# Mutational analysis of a minibinder for translation initiation factor IF-1

The target is translation initiation factor IF-1.

Target sequence: MAKEDNIEMQGTILETLPNTMFRVELENGHVVIAHISGKMRKNYIRILTGDKVTVQLTPYDLTKGRIVFRAR

Starting minibinder sequence: MSEKERRYARAIKLARRAAEIVGVKLEEPRELRILGLMILAHFAKEDNSEEEFIKNFKFILEDFLGKKIVDKIPEEKLKEAYKVMKEAVAQ

This is the structural model for those sequences.
Amino acid sequence: MAKEDNIEMQGTILETLPNTMFRVELENGHVVIAHISGKMRKNYIRILTGDKVTVQLTPYDLTKGRIVFRAR
Amino acid sequence: MSEKERRYARAIKLARRAAEIVGVKLEEPRELRILGLMILAHFAKEDNSEEEFIKNFKFILEDFLGKKIVDKIPEEKLKEAYKVMKEAVAQ
């Protein structure tokens, strides 16, 4: 439903935050706060500072994102 | 036409006009829709400042067109886009 309206960007984890949130520096230099996706949480994907991730953003709030993939 | 389709059509019209003002070309309907949805969402907020508009507008354009193109847009054109979009959304 909202997938076609999402923006996906690569980013690097700067800092882990409480409540499974992360500070992420996007490839364009912007910093956002992102939550790990429920799918990644269910699969026990561990995310650490320095990890490369894919972040989904919506046009409705570009300061917050959702981590949907961790690059290997 | 459904409410969603009406919103998408409005978003695309706004984005075409905004892109024209700042002198860039967006060819893909998805890009126009995303830019237009950002414009609509910005002016639906209580805090809908010019500064925040320009920041978000450039963010999306950089993703679609690259930083090199967006960096060449004169600040005056970005401010004009804000003013025109503010009026267009309020219509």

All structures and changes in binding described here come from computation, and none has been measured.

## 1. R30Y

The first trial applies R30Y to the starting design, which serves as the template. Binder R30, in helix 2, hydrogen bonds to the backbone of target E4 and N6. Predicted binding is weaker, and the template is retained. The variant cannot be placed reliably on the target. Arginine offers several hydrogen-bond donors on a flexible chain, an arrangement that the more rigid tyrosine may struggle to replace.

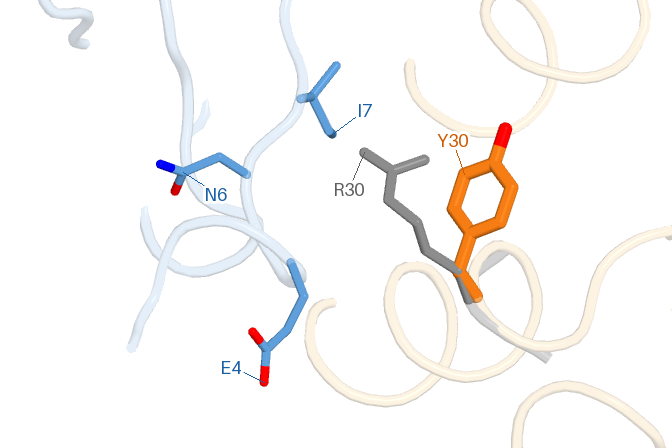
R30Y is overlaid on the template's pose near target E4, N6 and I7, with the old side chain gray, the new one orange and target residues blue. Here and below, any dashes link polar atoms that lie close in one sampled model; the text counts only contacts that most of the models share.

## 2. K55R

K55R alters a lysine in binder helix 3 that only grazes target H30. The variant outperforms the template in silico and replaces it. Arginine keeps the positive charge and touches the histidine just as lightly, so the contacts do not account for the gain.

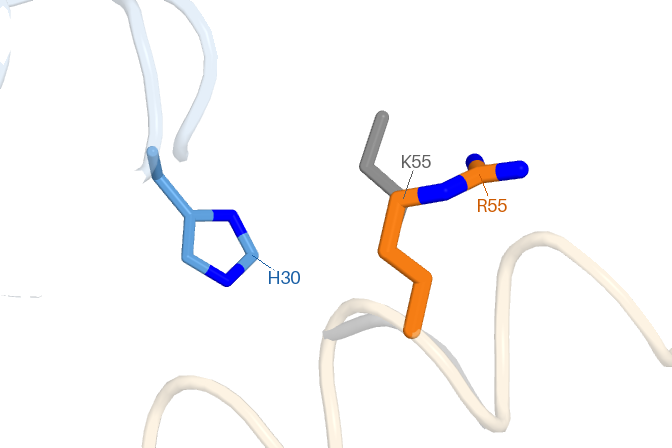
K55R is shown beside target H30.

## 3. F59Y

F59Y adds a hydroxyl to a helix 3 phenylalanine that nestles among target M9, L26, N28, H30, L57 and L62. Computed binding goes down sharply, and the mutation is discarded. No dependable pose emerges. The pocket is largely hydrophobic, so the hydroxyl probably either crowds it or is buried without a hydrogen-bonding partner.

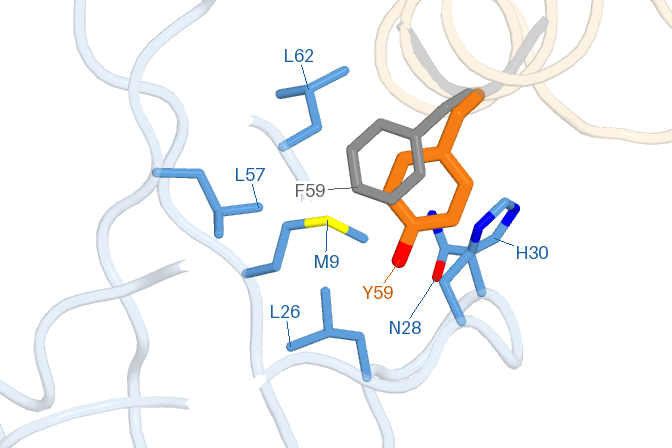
F59Y is superimposed on the template's pose among target M9, L26, N28, H30, L57 and L62.

## 4. E62F

E62F replaces a helix 3 glutamate that makes marginal contact with target N28 and H30. Predicted affinity is essentially unchanged, so the template keeps its glutamate. The new ring rests against target E27 and N28, but covering these polar residues apparently brings no net benefit in this setting.

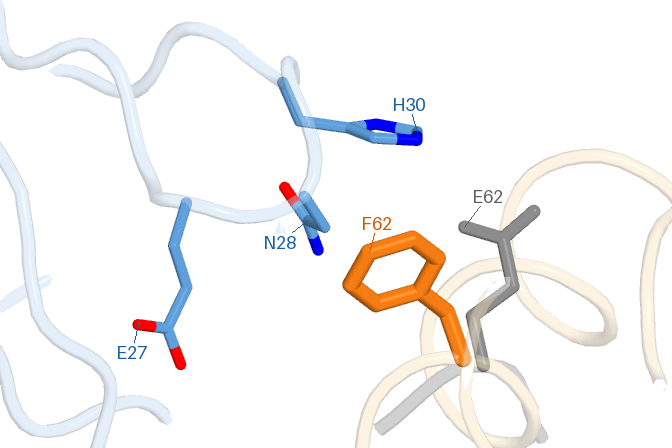
E62F is shown with target E27, N28 and H30.

## 5. R30Y

R30Y is now applied to the template carrying K55R, in which binder R30 still bonds to the backbone of target E4 and N6. The variant underperforms in silico by a wide margin and is set aside. Its placement is again uncertain, which suggests that this template also depends on the arginine's backbone bonds.

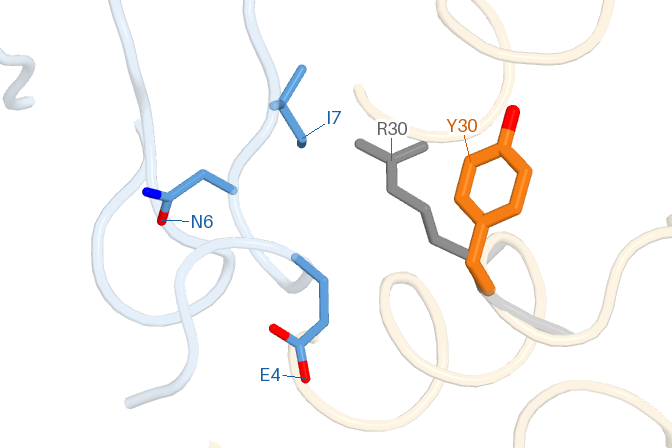
R30Y is laid onto the template's pose beside target E4, N6 and I7.

## 6. R33H+F59Y

This trial combines R33H+F59Y. Binder R33, in helix 2, forms a salt bridge with target D5, while binder F59 fills the pocket around target M9, L26 and L57. Predicted binding is much weaker, and neither mutation is kept. The model finds no convincing arrangement of the complex. Histidine, shorter and mostly neutral, is a poor substitute in a salt bridge, but F59Y alone already causes a large loss, so the effect of R33H cannot be separated.

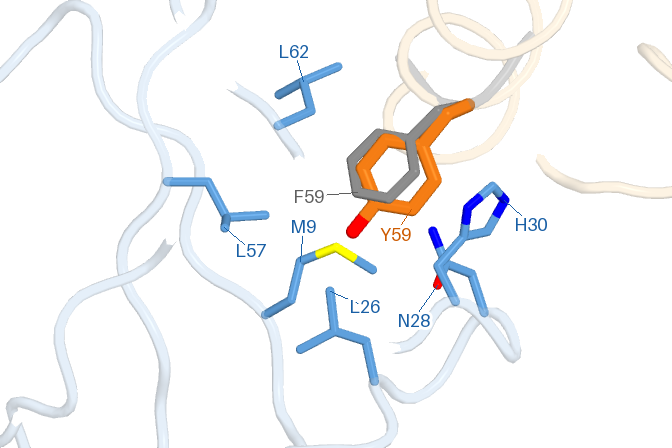
F59Y is overlaid on the template's pose with target M9, L26, N28, H30, L57 and L62.

## 7. M38L+E62N

M38L+E62N changes two lightly engaged binder residues. M38, in helix 2, brushes target P59 and L62, and E62 skims target N28 and H30. Computed binding goes down, leaving the template as it is. The variant has no well-defined pose. Branched leucine may fit less easily than flexible methionine, and asparagine removes a charge and tends to destabilize helices, so either could be responsible.

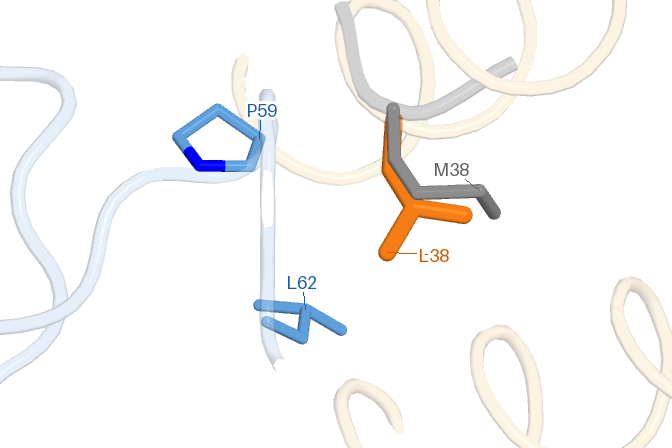
M38L is shown next to target P59 and L62.

## 8. F59K

F59K substitutes lysine for the binder ring enclosed by target M9, L26, N28, H30, L57 and L62. Predicted affinity decreases steeply, and phenylalanine stays. The binding mode is left unresolved. Lysine probably incurs two costs, giving up the broad aromatic surface and bringing a charge into mostly nonpolar surroundings.

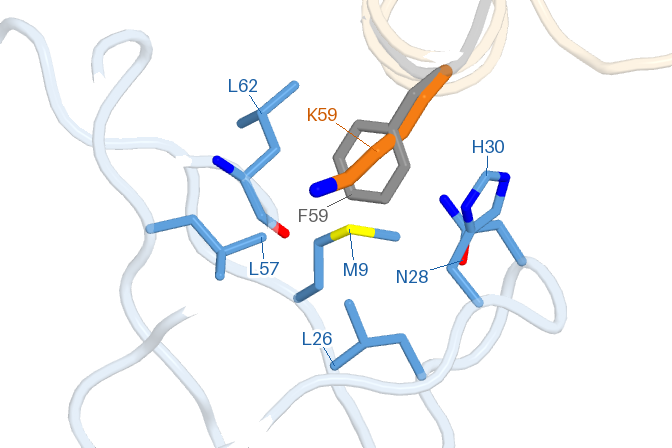
F59K is placed on the template's pose among target M9, L26, N28, H30, L57 and L62.

## 9. K4V+M38F

In K4V+M38F, binder K4 of helix 1 has only a glancing contact with target A2, and binder M38 lies at the edge of target P59 and L62. The modelled interface deteriorates severely, and both mutations are dropped. No trustworthy pose is obtained. A rigid ring may be too bulky at binder position 38, and valine is less suited to a helix than lysine, but neither change is tested alone.

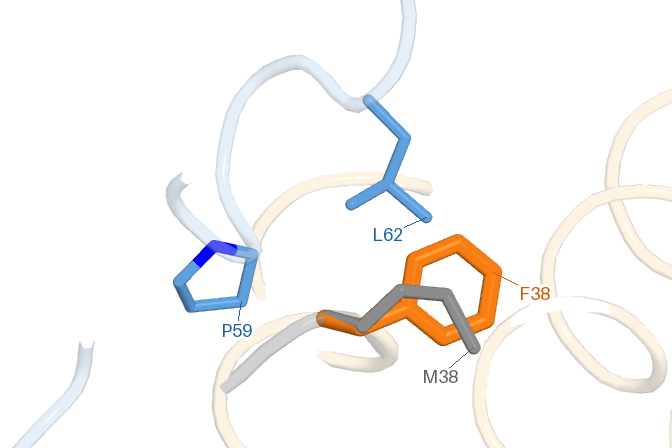
M38F is superimposed on the template's pose near target P59 and L62.

## 10. R30I

R30I puts a branched hydrocarbon in place of the binder arginine that bonds to the backbone of target E4 and N6. Computed binding goes down substantially, so the template stands. Although the variant's position is uncertain, the chemistry suggests a cause: an isoleucine side chain cannot hydrogen bond at all.

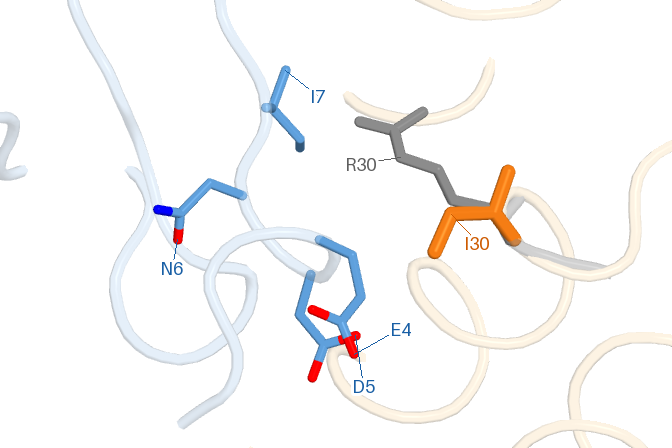
R30I is laid onto the template's pose beside target E4, D5, N6 and I7.

## 11. D63S

D63S changes a helix 3 aspartate that sits close to the similarly charged target E27. Predicted affinity increases, and the variant becomes the template. The serine contacts target M9, and binder R33 gains a hydrogen bond to the backbone of target E4. Relief of charge repulsion is the likely explanation, with the small neutral side chain perhaps letting the helix settle more comfortably.

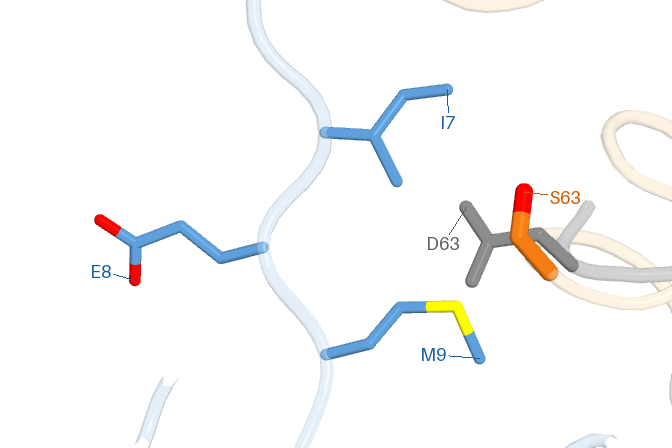
D63S is shown with target I7, E8 and M9.

## 12. R30Y

R30Y is tested on the template that now includes D63S, where binder R30 retains its bonds to the backbone of target E4 and N6. Computed binding holds about level, and arginine is retained. The tyrosine hydrogen bonds to the backbone of target N6, while the link to E4 is lost. The cost of this mutation thus seems to depend on context: with the repulsion at binder position 63 removed, a partial replacement may suffice.

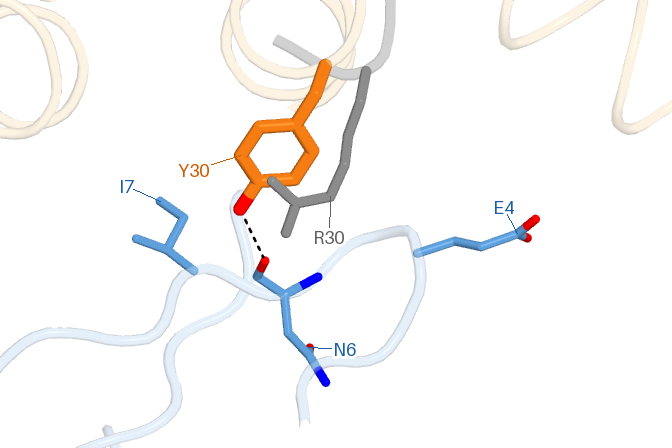
R30Y is shown alongside target E4, N6 and I7.

## 13. R33A

R33A truncates the binder arginine that forms a salt bridge with target D5 and a hydrogen bond to the backbone of target E4. Predicted binding is far weaker, and the mutation is rejected. Alanine makes no persistent contact, and binder R30 also loses its bond to target E4. This single substitution suggests that R33 both pairs with the acidic segment and helps hold it in place for the neighbouring arginine.

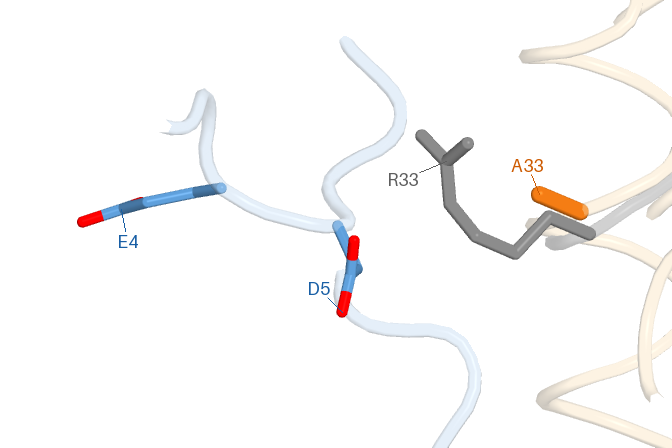
R33A is shown facing target E4 and D5.

## 14. K45A+F59W

K45A+F59W shortens a binder loop lysine that lightly touches target Y60 and enlarges the ring lodged among target M9, L26, H30, L57 and L62. The variant underperforms markedly in silico and is not adopted. Alanine has no lasting contact. Tryptophan keeps the pocket contacts and reaches target I7, but binder S63 loses touch with target M9. The larger ring may displace helix 3, although K45A could share the blame.

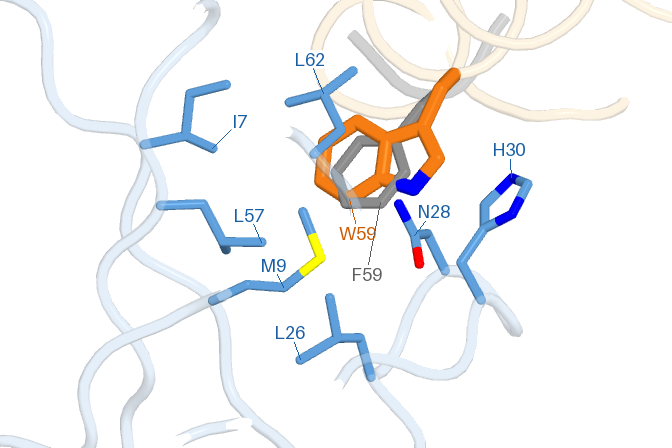
F59W is shown among target I7, M9, L26, N28, H30, L57 and L62.

## 15. E62F

E62F is applied to the D63S-containing template, in which binder E62 hydrogen bonds to target H30. The modelled interface improves, and the mutation is carried forward. The ring lies against target E27 and N28 and now also M9, which binder S63 relinquishes. Binder L37, R55 and F59 gain contacts with target Y60, H30 and I7, respectively. Access to the nonpolar methionine, perhaps opened by D63S, may explain the difference from trial 4.

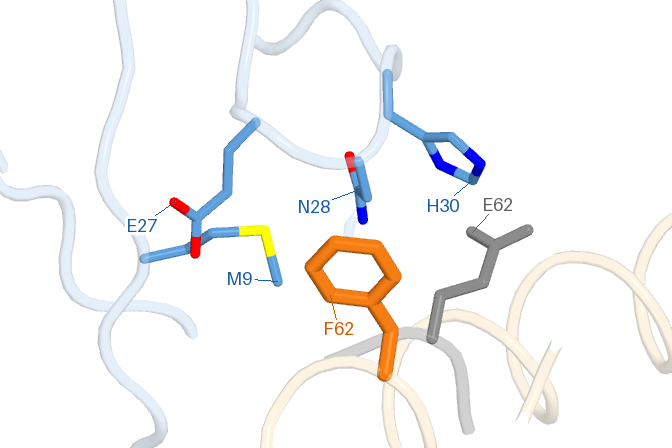
E62F is shown with target M9, E27, N28 and H30.

## 16. R7N+L37F

R7N+L37F alters binder R7, in helix 1, which grazes target Y60, and binder L37, in helix 2, which sits against target D5, P59 and Y60. Predicted affinity decreases, so the template is unchanged. Asparagine makes no stable contact, phenylalanine meets the same partners as leucine, and binder Y8 loses its hydrogen bond to target D5. The extra bulk may disturb that aspartate, but the shortening of R7 could also matter.

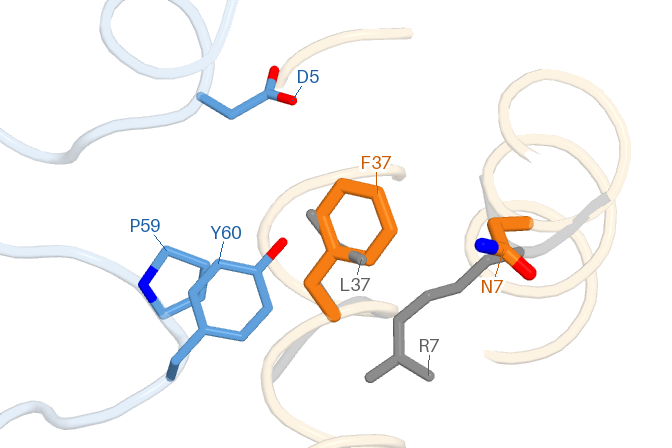
R7N+L37F is shown with target D5, P59 and Y60.

## 17. E52L+R55V

E52L+R55V replaces two charged residues in binder helix 3. E52 has no consistent contact with the target, whereas R55 leans on target H30. Predicted binding is stronger, and both mutations enter the template. Leucine remains out of contact and valine only brushes the histidine, while binder K45 gains a hydrogen bond to the backbone of target Y60. The benefit may be indirect and cannot be assigned to either mutation.

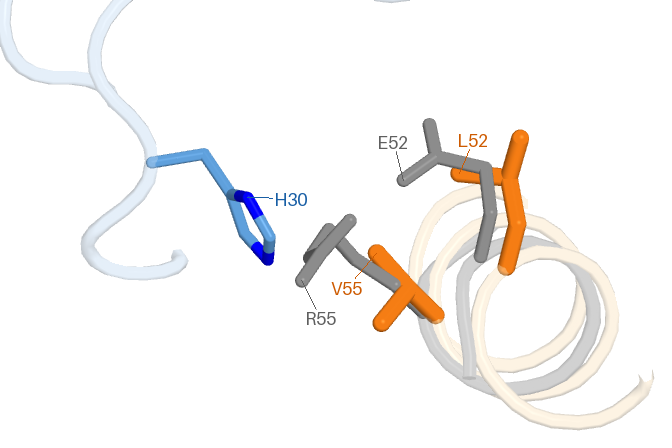
E52L+R55V is shown near target H30.

## 18. F59V+S63F

F59V+S63F moves an aromatic ring one turn along helix 3. Binder F59 contacts target I7, M9, L26, H30, L57 and L62, and binder S63 touches target I7. Computed binding goes down drastically, and the template is kept. Valine reaches only target H30 and L62, while the new phenylalanine lies across target I7, E8 and M9. Binder I60 and F64 both lose contact with target I7. The added surface contact apparently cannot offset an underfilled pocket, and the new ring may itself push the helix away.

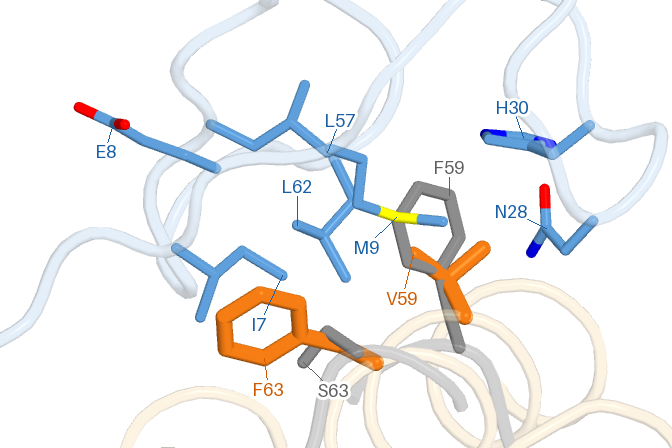
F59V+S63F is shown with target I7, E8, M9, N28, H30, L57 and L62.

## The final design

The best design is the template from trial 17. It carries E52L+K55V+E62F+D63S relative to the starting sequence, outperforms that design greatly in silico, and has a confidently modelled interface.

Final sequence: MSEKERRYARAIKLARRAAEIVGVKLEEPRELRILGLMILAHFAKEDNSEELFIVNFKFILFSFLGKKIVDKIPEEKLKEAYKVMKEAVAQ

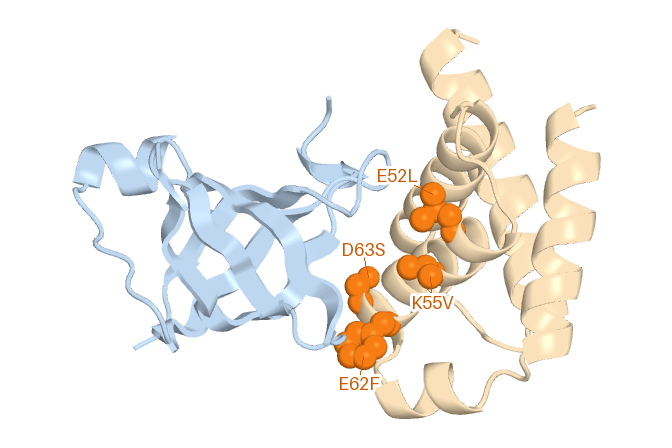
The final complex is shown with the target pale blue, the binder pale orange and side chains that differ from the start as orange spheres.

## What the predictions favor

The predictions favor phenylalanine at binder position 59, filling the pocket formed by target I7, M9, L26, H30, L57 and L62. Tyrosine and lysine each sharply weaken predicted binding, as do tryptophan and valine in paired mutations. Binder N56, I60 and F64 supply surrounding contacts with target I7 or L62.

The acidic segment around target E4 and D5 calls for positive charge and hydrogen-bond donors. Arginine is favored at binder position 33 for its salt bridge to target D5, which binder Y8 also engages. Arginine is the dependable choice at binder position 30, where tyrosine is tolerated in only one background.

Near target E27, the predictions favor a small neutral residue at binder position 63 and, with that in place, phenylalanine at 62. Around target P59 and Y60, binder I34, L37, M38 and A41 provide nonpolar contacts, and K45 bonds to the target backbone. Leucine at binder position 52 and valine at 55 are supported only as a pair.

The changes to avoid are an acidic residue at binder position 63, truncation of binder R33, a purely nonpolar side chain at 30 and replacement of F59. More tentatively, since the evidence comes from paired mutations, binder positions 37 and 38 are best kept free of aromatic bulk.